Q: The target is a glutaredoxin family protein from Bacillaceae: MNKPILFTKRGCVPCSSLKRFLLTETELDYEEIDVDKEPQALEEYDIMSVPTVIIGDKRVTGFSPHEVMQLINEAK

The starting nanobody, numbered sequentially, is: QVQLQESGGGLVQAGGSLRLSCAASGNISSVKSMGWYRQAPGKEREFVAAIYRIGVLDYADSVKGRFTISRDNAKNTVYLQMNSLKPEDTAVYYCASTTEEYWGQGTQVTVSS

Structure prediction before any mutation:
């Protein structure tokens, strides 16, 4: 499986909600990229907003529990 | 191993209500987050609602405001209260773990006009 990547920024409440959700509801081992620290990631990954979770060629934007679970389930 | 059993389906007139139940048994400590899915004839299975162990509830747009998911932890049972039913809600309803590892056998809901 391609390493999942979670894009976040400082002070992002839905980012914090998604991280808590991933920690408690999943065993997903992901890399976190803070777009304030690595702004080049916005263009490199075509990130329009945070949070965004990318696994392979699929992604989910925003805190959408069902869509996040579907993304994870399909990557297995 | 976990077994899931749906009940409460049936025939109801449009505008009516039904309450579905999903009872879990077996190694239930391994299943904390549950959802409801449905499949109408000739269509793909679609998400209806989920209840996560951290208390988050999620609903498909098509059922928001009409359906309510809830849980009774003492009975290891998840419920789907379906109000203001429409013919478009006619489907086999399945309960499942949100990981999709465990599925019930389904219960038929038929909404007549």
């Amino acid at each position: 499986m391609n390493k999942p990547i979670l894009f976040t920024k400082r002070g992002c409440v839905p980012c914090s909600s998604l991280k808590r959700f991933l920690l408690t509801e999943t065993e997903l081992d992901y890399e976190e990229i803070d777009v304030d620290k690595e702004p080049q990631a916005l263009e490199e990954y075509d990130i329009m907003s945070v949070p965004t979770v990318i696994i392979g060629d699929k992604r989910v934007t925003g805190f959408s529990p069902h869509e996040v679970m579907q993304l994870i389930n399909e990557a297995k | 191993q976990v077994q899931l059993q749906e009940s409460g389906g049936g025939l109801v007139q449009a505008g009516g209500s039904l309450r579905l139940s999903c009872a879990a048994s077996g190694n239930i400590s391994s299943v904390k987050s549950m959802g409801w899915y449905r499949q109408a004839p000739g269509k793909e299975r679609e998400f209806v609602a989920a209840i996560y162990r951290i208390g988050v509830l999620d609903y498909a747009d098509s059922v928001k405001g009409r359906f309510t998911i809830s849980r009774d932890n003492a009975k290891n049972t998840v419920y789907l209260q379906m109000n203001s039913l429409k013919p478009e809600d006619t489907a086999v309803y399945y309960c499942a773990s949100t990981t999709e590892e465990y599925w019930g056998q389904g219960t038929q809901v038929t909404v007549s006009s």

A: All the structures and binding effects discussed here are predicted by computation, not measured.

Q: The first round pairs I28T in the binder's CDR1 with V56I in CDR2. I28 has no steady target contact, and V56 rests on the target's P65. Does this damage the interface?

A: No, predicted binding improves, and this becomes the current lead. T28 makes no steady contact either, while I56 packs against the target's F63, and the binder's D58 gains packing and a hydrogen bond with the target's H66. The larger hydrophobic side chain at 56 may be responsible, though neither swap appears alone.

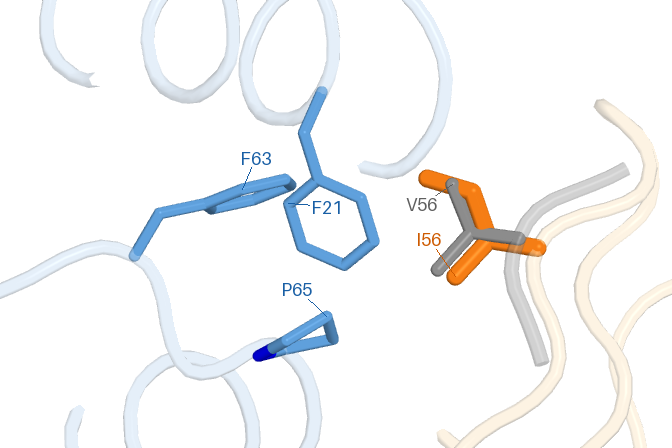
V56I near the target's F21, F63 and P65, with the old side chain gray, the new one orange and target residues blue. The close-ups each come from a single predicted structure, whose polar contacts are dashed; a bond that most other predictions lack is treated as absent in the text.

Q: In CDR3, T98 hydrogen-bonds through its backbone to the target's N73. How does binding shift, if at all, with T98R?

A: Predicted binding drops sharply, so the lead stands. No reliable bound arrangement emerges. A backbone bond needs no particular side chain, so perhaps the long, charged arginine simply fits badly.

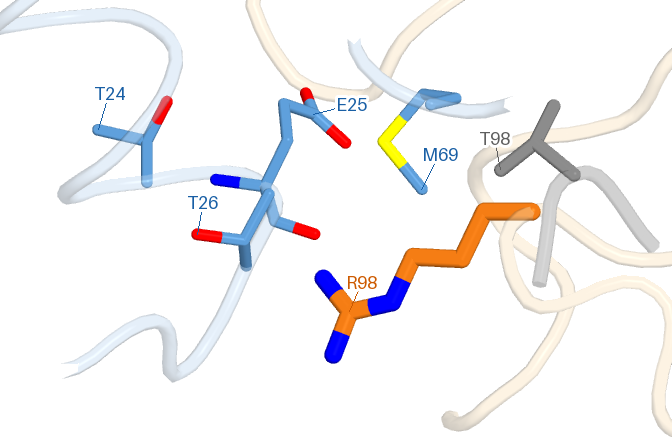
T98R with the target's T24, E25, T26 and M69.

Q: Y52 in CDR2 packs against the target's F21, E25, P65 and M69, and E100 in CDR3 against its N73. Is the Y52H, E100L variant stronger or weaker than the current lead?

A: Much weaker in the prediction, and it is dropped. The complex cannot be modelled with confidence. A smaller, more polar histidine plausibly suits that largely hydrophobic patch poorly, but E100L may contribute.

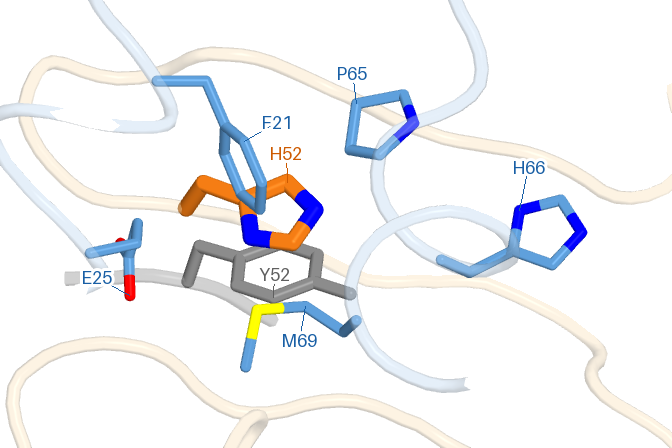
Y52H with the target's F21, E25, P65, H66 and M69.

Q: D58 in CDR2 lies against the target's P65 and H66, hydrogen-bonding to the histidine's backbone and side chain. E100 still touches N73. Does D58N with E100D make a better binder?

A: No, a poorer one is predicted, and the lead stays. D100 adds a hydrogen bond to N73, but N58 loses the packing and side-chain bond with H66. The histidine may prefer a charged partner, although the swaps' effects cannot be separated.

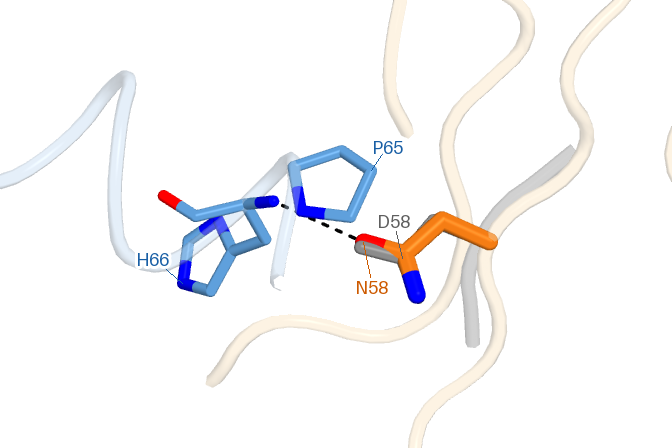
D58N with the target's P65 and H66.

Q: K32 in CDR1 has no lasting contact with the target. Does K32Y harm the interface?

A: No, binding likely holds about level, and the lead is unchanged. The tyrosine finds no steady partner either, which probably explains the indifference.

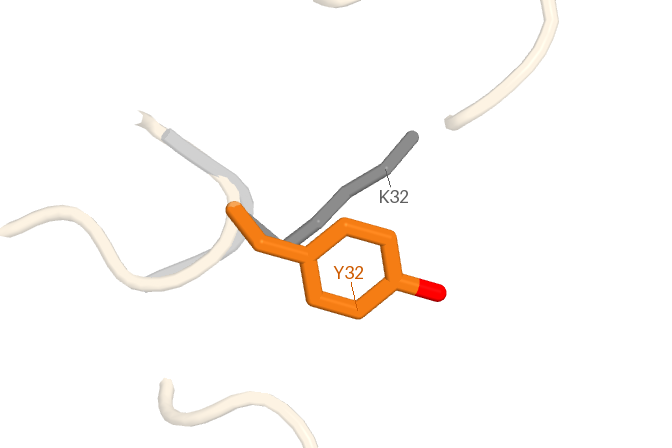
K32Y, with no target residue near enough to draw.

Q: How does binding shift with D58E, which lengthens the acid that meets the target's P65 and H66?

A: Downward, by prediction, so aspartate stays. E58 keeps the same contacts, while the binder's Y52 gains a hydrogen bond to the H66 backbone and loses its packing on the target's M69. The extra length may nudge the binder out of position, so charge alone seems insufficient.

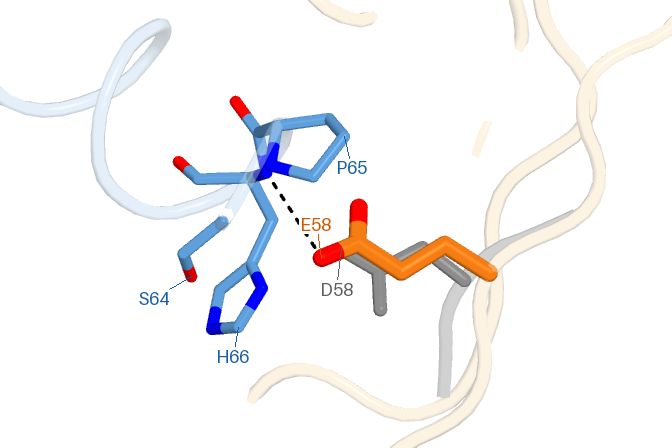
D58E with the target's S64, P65 and H66.

Q: D58L puts leucine in place of that aspartate and its hydrogen bonds to H66. Stronger or weaker?

A: Predicted to be far weaker, and not kept. There is no trustworthy pose to inspect, but leucine's side chain cannot hydrogen-bond, which is the likely cost.

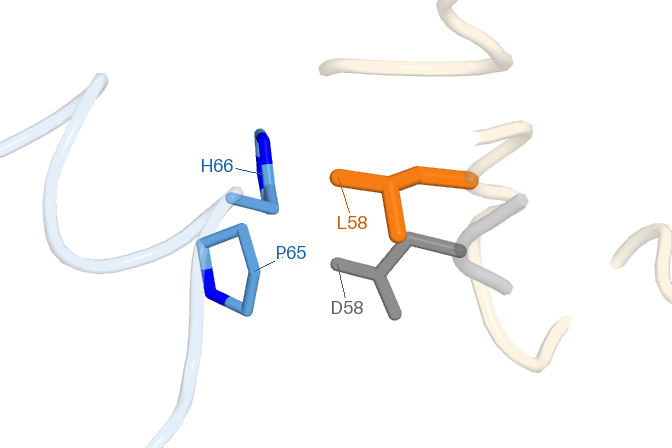
D58L with the target's P65 and H66.

Q: Next come S33A, I54V and D58I. S33 in CDR1 hydrogen-bonds to the target's E25. I54 in CDR2 touches the target's T24 and bonds to E25 through its own backbone, and D58 holds H66. Is this a better binder?

A: No, it is predicted to be far poorer and is set aside. The binder finds no convincing placement. Removing the hydrogen-bonding groups at both 33 and 58 could explain that, though no single swap can be blamed.

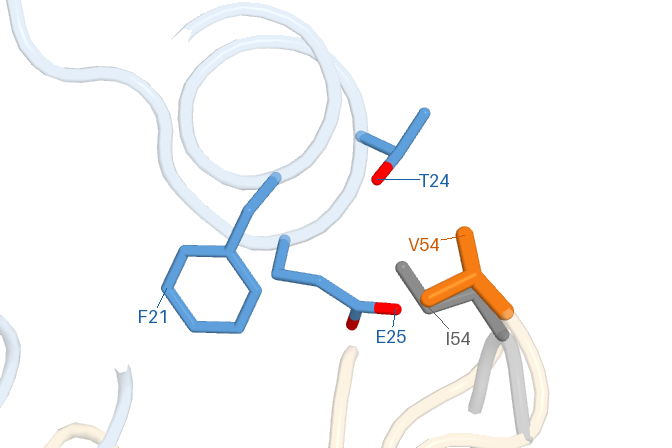
I54V with the target's F21, T24 and E25.

Q: Does D58V alone, replacing the aspartate against P65 and H66, damage the interface?

A: Yes, binding likely suffers badly, and the lead remains. V58 only grazes H66, and although the binder's I56 picks up the target's P65, that apparently cannot replace the lost polar grip.

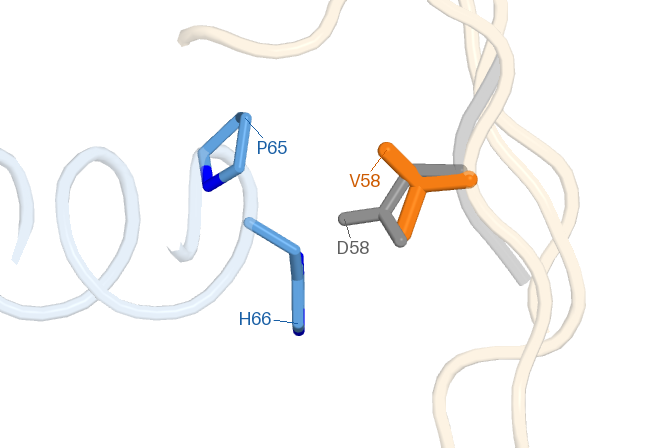
D58V with the target's P65 and H66.

Q: S33 and the I54 backbone bond to the target's E25, I54 touches T24, and the T98 backbone bonds to N73. How does binding shift with S33T, I54Y and T98E?

A: The prediction falls steeply, and none is retained. With no dependable pose, the cause is unclear. All three side chains grow, so crowding is one possibility.

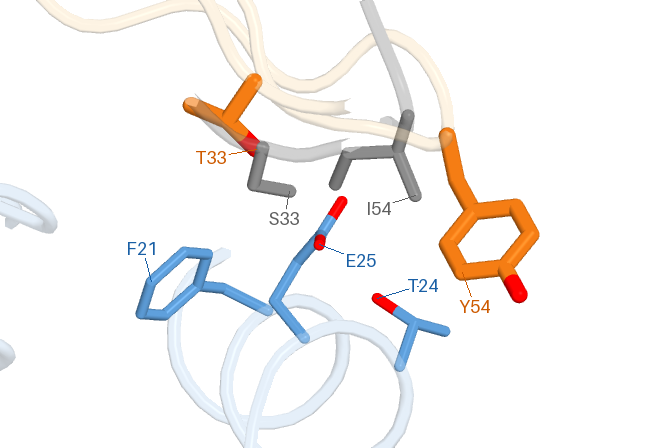
I54Y and S33T with the target's F21, T24 and E25.

Q: Now take K32Y, I54E and I56L together. K32 has no steady partner, I54 meets the target's T24 and E25, and I56 packs against its F63. Stronger or weaker?

A: Stronger, as modelled, and all three enter the current lead. E54 trades the old contacts for a salt bridge with the target's R20, and L56 settles against F21 and P65. Y32 still has no steady contact and changed little alone, so the charge pairing, the hydrophobic fit or both probably account for the gain.

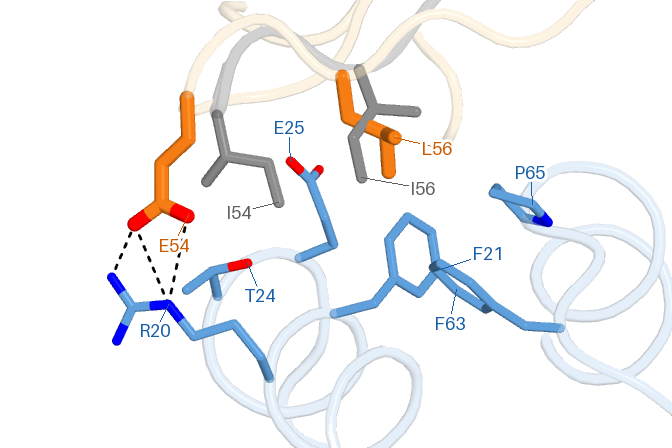
I56L and I54E with the target's R20, F21, T24, E25, F63 and P65.

Q: E54 now pairs with the target's R20, while T98 and E100 contact its N73. Do E54I, T98L and E100G give a better binder?

A: No, the predicted binding is poorer, so the lead holds. L98 keeps the backbone bond and adds packing on the target's E25 and M69. However, I54 only brushes R20 and E25, G100 hardly reaches N73, and the binder's L56 leaves F21. This fits a useful salt bridge without isolating its effect.

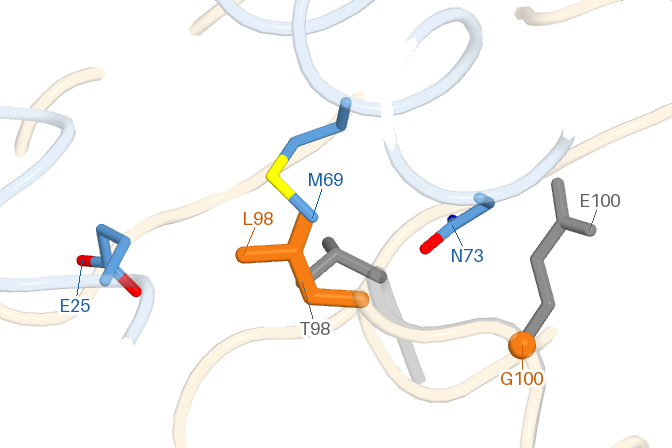
T98L and E100G with the target's E25, M69 and N73.

Q: S33 bonds to the target's E25, T99 in CDR3 skims its M69 and N73, and E100 rests on N73. Do S33R, T99Q and E100S hurt the interface?

A: Yes, binding likely suffers, and they are discarded. R33 forms a salt bridge with E25 and bonds to the T24 and E25 backbone. S100 hydrogen-bonds to N73, and Q99 makes only glancing contacts. The binder's E54 gains a backbone bond to E25, while its R53 stops packing there. These mostly favorable-looking contacts do not explain the decline.

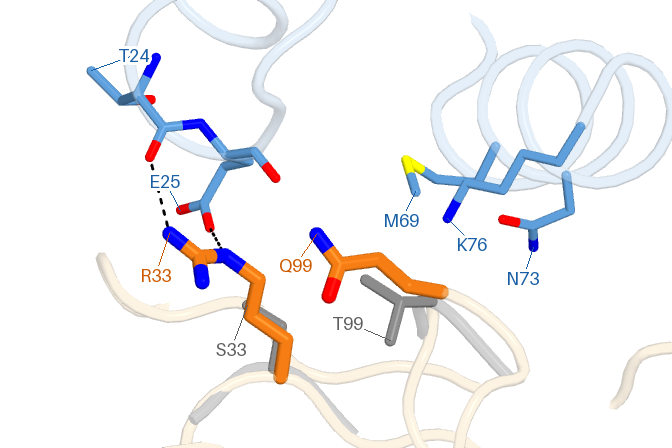
S33R and T99Q with the target's T24, E25, M69, N73 and K76.

Q: In the current lead, Y52 packs against the target's F21, E25 and P65. How does binding shift with Y52F?

A: Upward in the prediction, making this the current lead. F52 keeps those contacts and also reaches the target's M69. Losing the hydroxyl probably lets the ring sit more comfortably in this hydrophobic patch, consistent with the poor showing of the histidine variant.

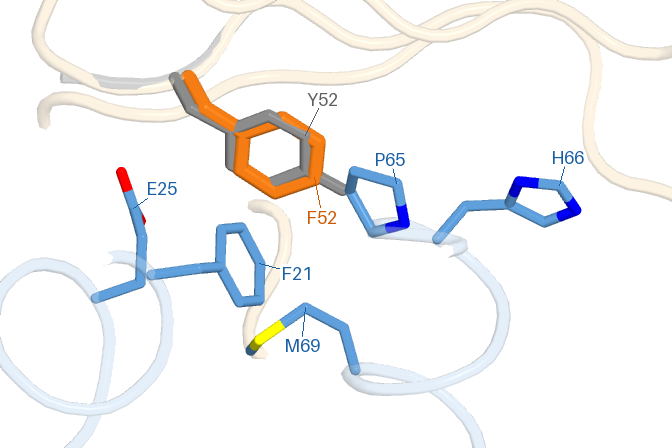
Y52F with the target's F21, E25, P65, H66 and M69.

Q: D58 still holds the target's P65 and H66, and the T98 backbone its N73. Is D58V with T98N stronger or weaker?

A: Far weaker by prediction, leaving the lead in place. No credible complex results. D58V was very costly alone and may suffice to explain this, so little can be said about T98N.

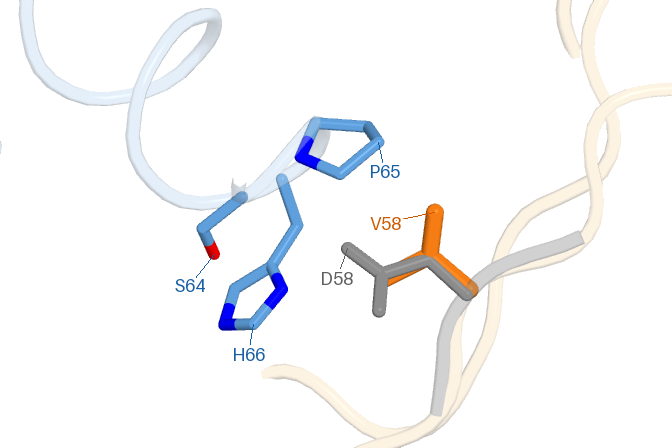
D58V overlaid on the earlier design's pose, with the target's S64, P65 and H66.

Q: F52 covers the target's F21, E25, P65 and M69, L56 shares F21 and P65, and T99 lightly touches M69 and N73. Do F52H, L56K and T99Q improve on the lead?

A: No, predicted binding is much poorer, and they are not adopted. The pose is too uncertain to read. Putting histidine and a charged lysine against a hydrophobic surface is the likely trouble, though the swaps come as a group.

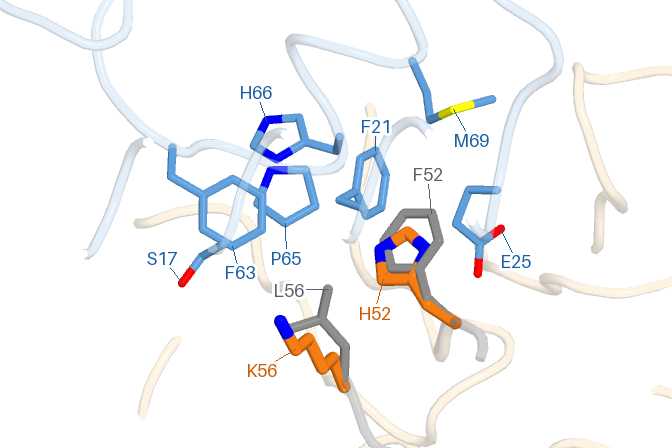
F52H and L56K overlaid on the earlier design's pose, with target residues including F21, F63, P65 and M69.

Q: S33 hydrogen-bonds to the target's E25, R53 in CDR2 packs against it and adds a backbone bond, and T99 skims M69 and N73. Do S33Y, R53H and T99M damage the interface?

A: Yes, binding likely suffers severely, so the lead is kept. No firm pose is found. Tyrosine may be too bulky beside E25, and histidine gives up arginine's positive charge near that acid, but the cause is unresolved.

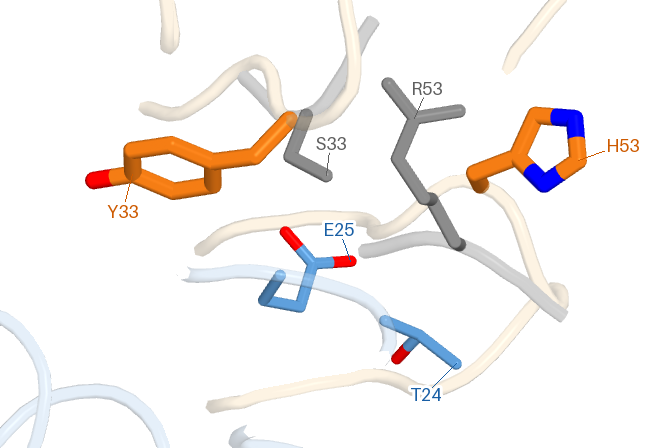
R53H and S33Y overlaid on the earlier design's pose, with the target's T24 and E25.

Q: How does binding shift with T98A, at the residue whose backbone bonds to the target's N73?

A: It is predicted to stay about the same, and threonine remains. A98 preserves the bond, though the binder's E100 loses its packing on N73. The backbone seems to do the work here, with a small side chain being enough.

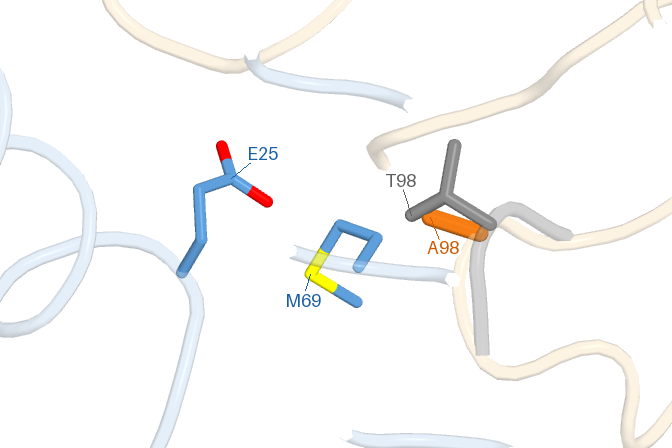
T98A with the target's E25 and M69.

Q: T99 has only faint contact with the target's M69 and N73. Is T99N stronger or weaker?

A: Neither: it is predicted to be on par, and the lead is unchanged. N99 just brushes those residues and the target's K76, suggesting a position at the interface's edge.

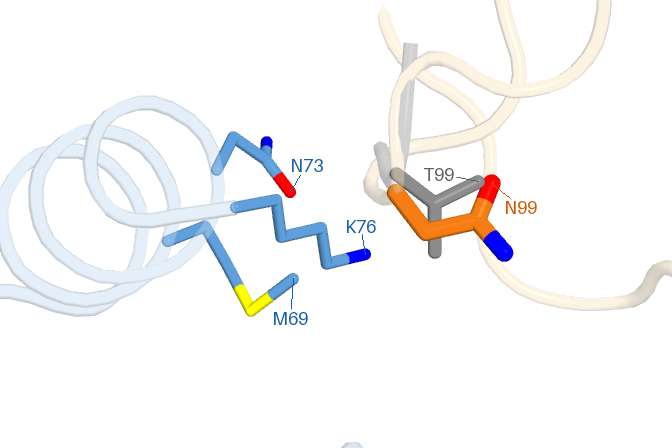
T99N with the target's M69, N73 and K76.

Q: Which design comes out best overall?

A: The one carrying I28T, K32Y, Y52F, I54E and V56L, which has a confidently modelled interface and is predicted to bind far better than the start: QVQLQESGGGLVQAGGSLRLSCAASGNTSSVYSMGWYRQAPGKEREFVAAIFREGLLDYADSVKGRFTISRDNAKNTVYLQMNSLKPEDTAVYYCASTTEEYWGQGTQVTVSS

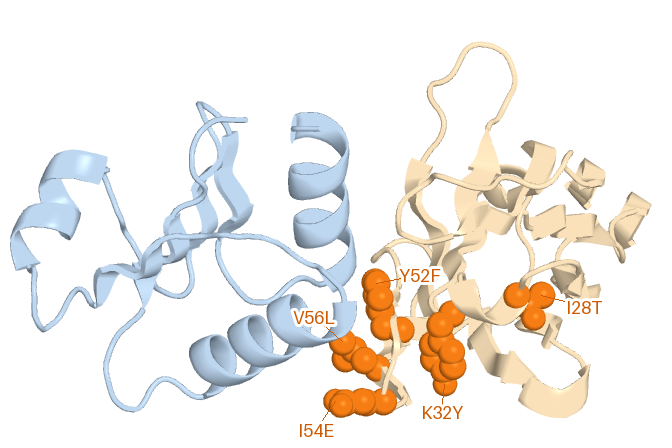
The whole final complex, with the target pale blue, the binder pale orange and side chains that differ from the start as orange spheres.

Q: What does this target want from a binder?

A: The predictions favor a hydrophobic center with well-placed polar partners around it, mostly from CDR2. Phenylalanine at binder position 52 and leucine at 56 cover the target's patch of F21, P65 and M69. Aspartate at 58 grips the target's H66, which also packs against the framework's F47, and every variant replacing that aspartate fares worse. Glutamate at 54 pairs with the target's R20, although its benefit is never isolated. The small S33 and the R53 backbone bond to the target's E25, while a small residue at 98 offers its backbone to N73.

The predictions argue against hydrophobic residues or a longer acid at 58, and against arginine at 98. Less certainly, since those swaps come in groups, they disfavor histidine at 52, lysine at 56 and bulky residues at 33. The single swaps at 32 and 99 make little difference, and added contacts alone do not guarantee better predicted binding.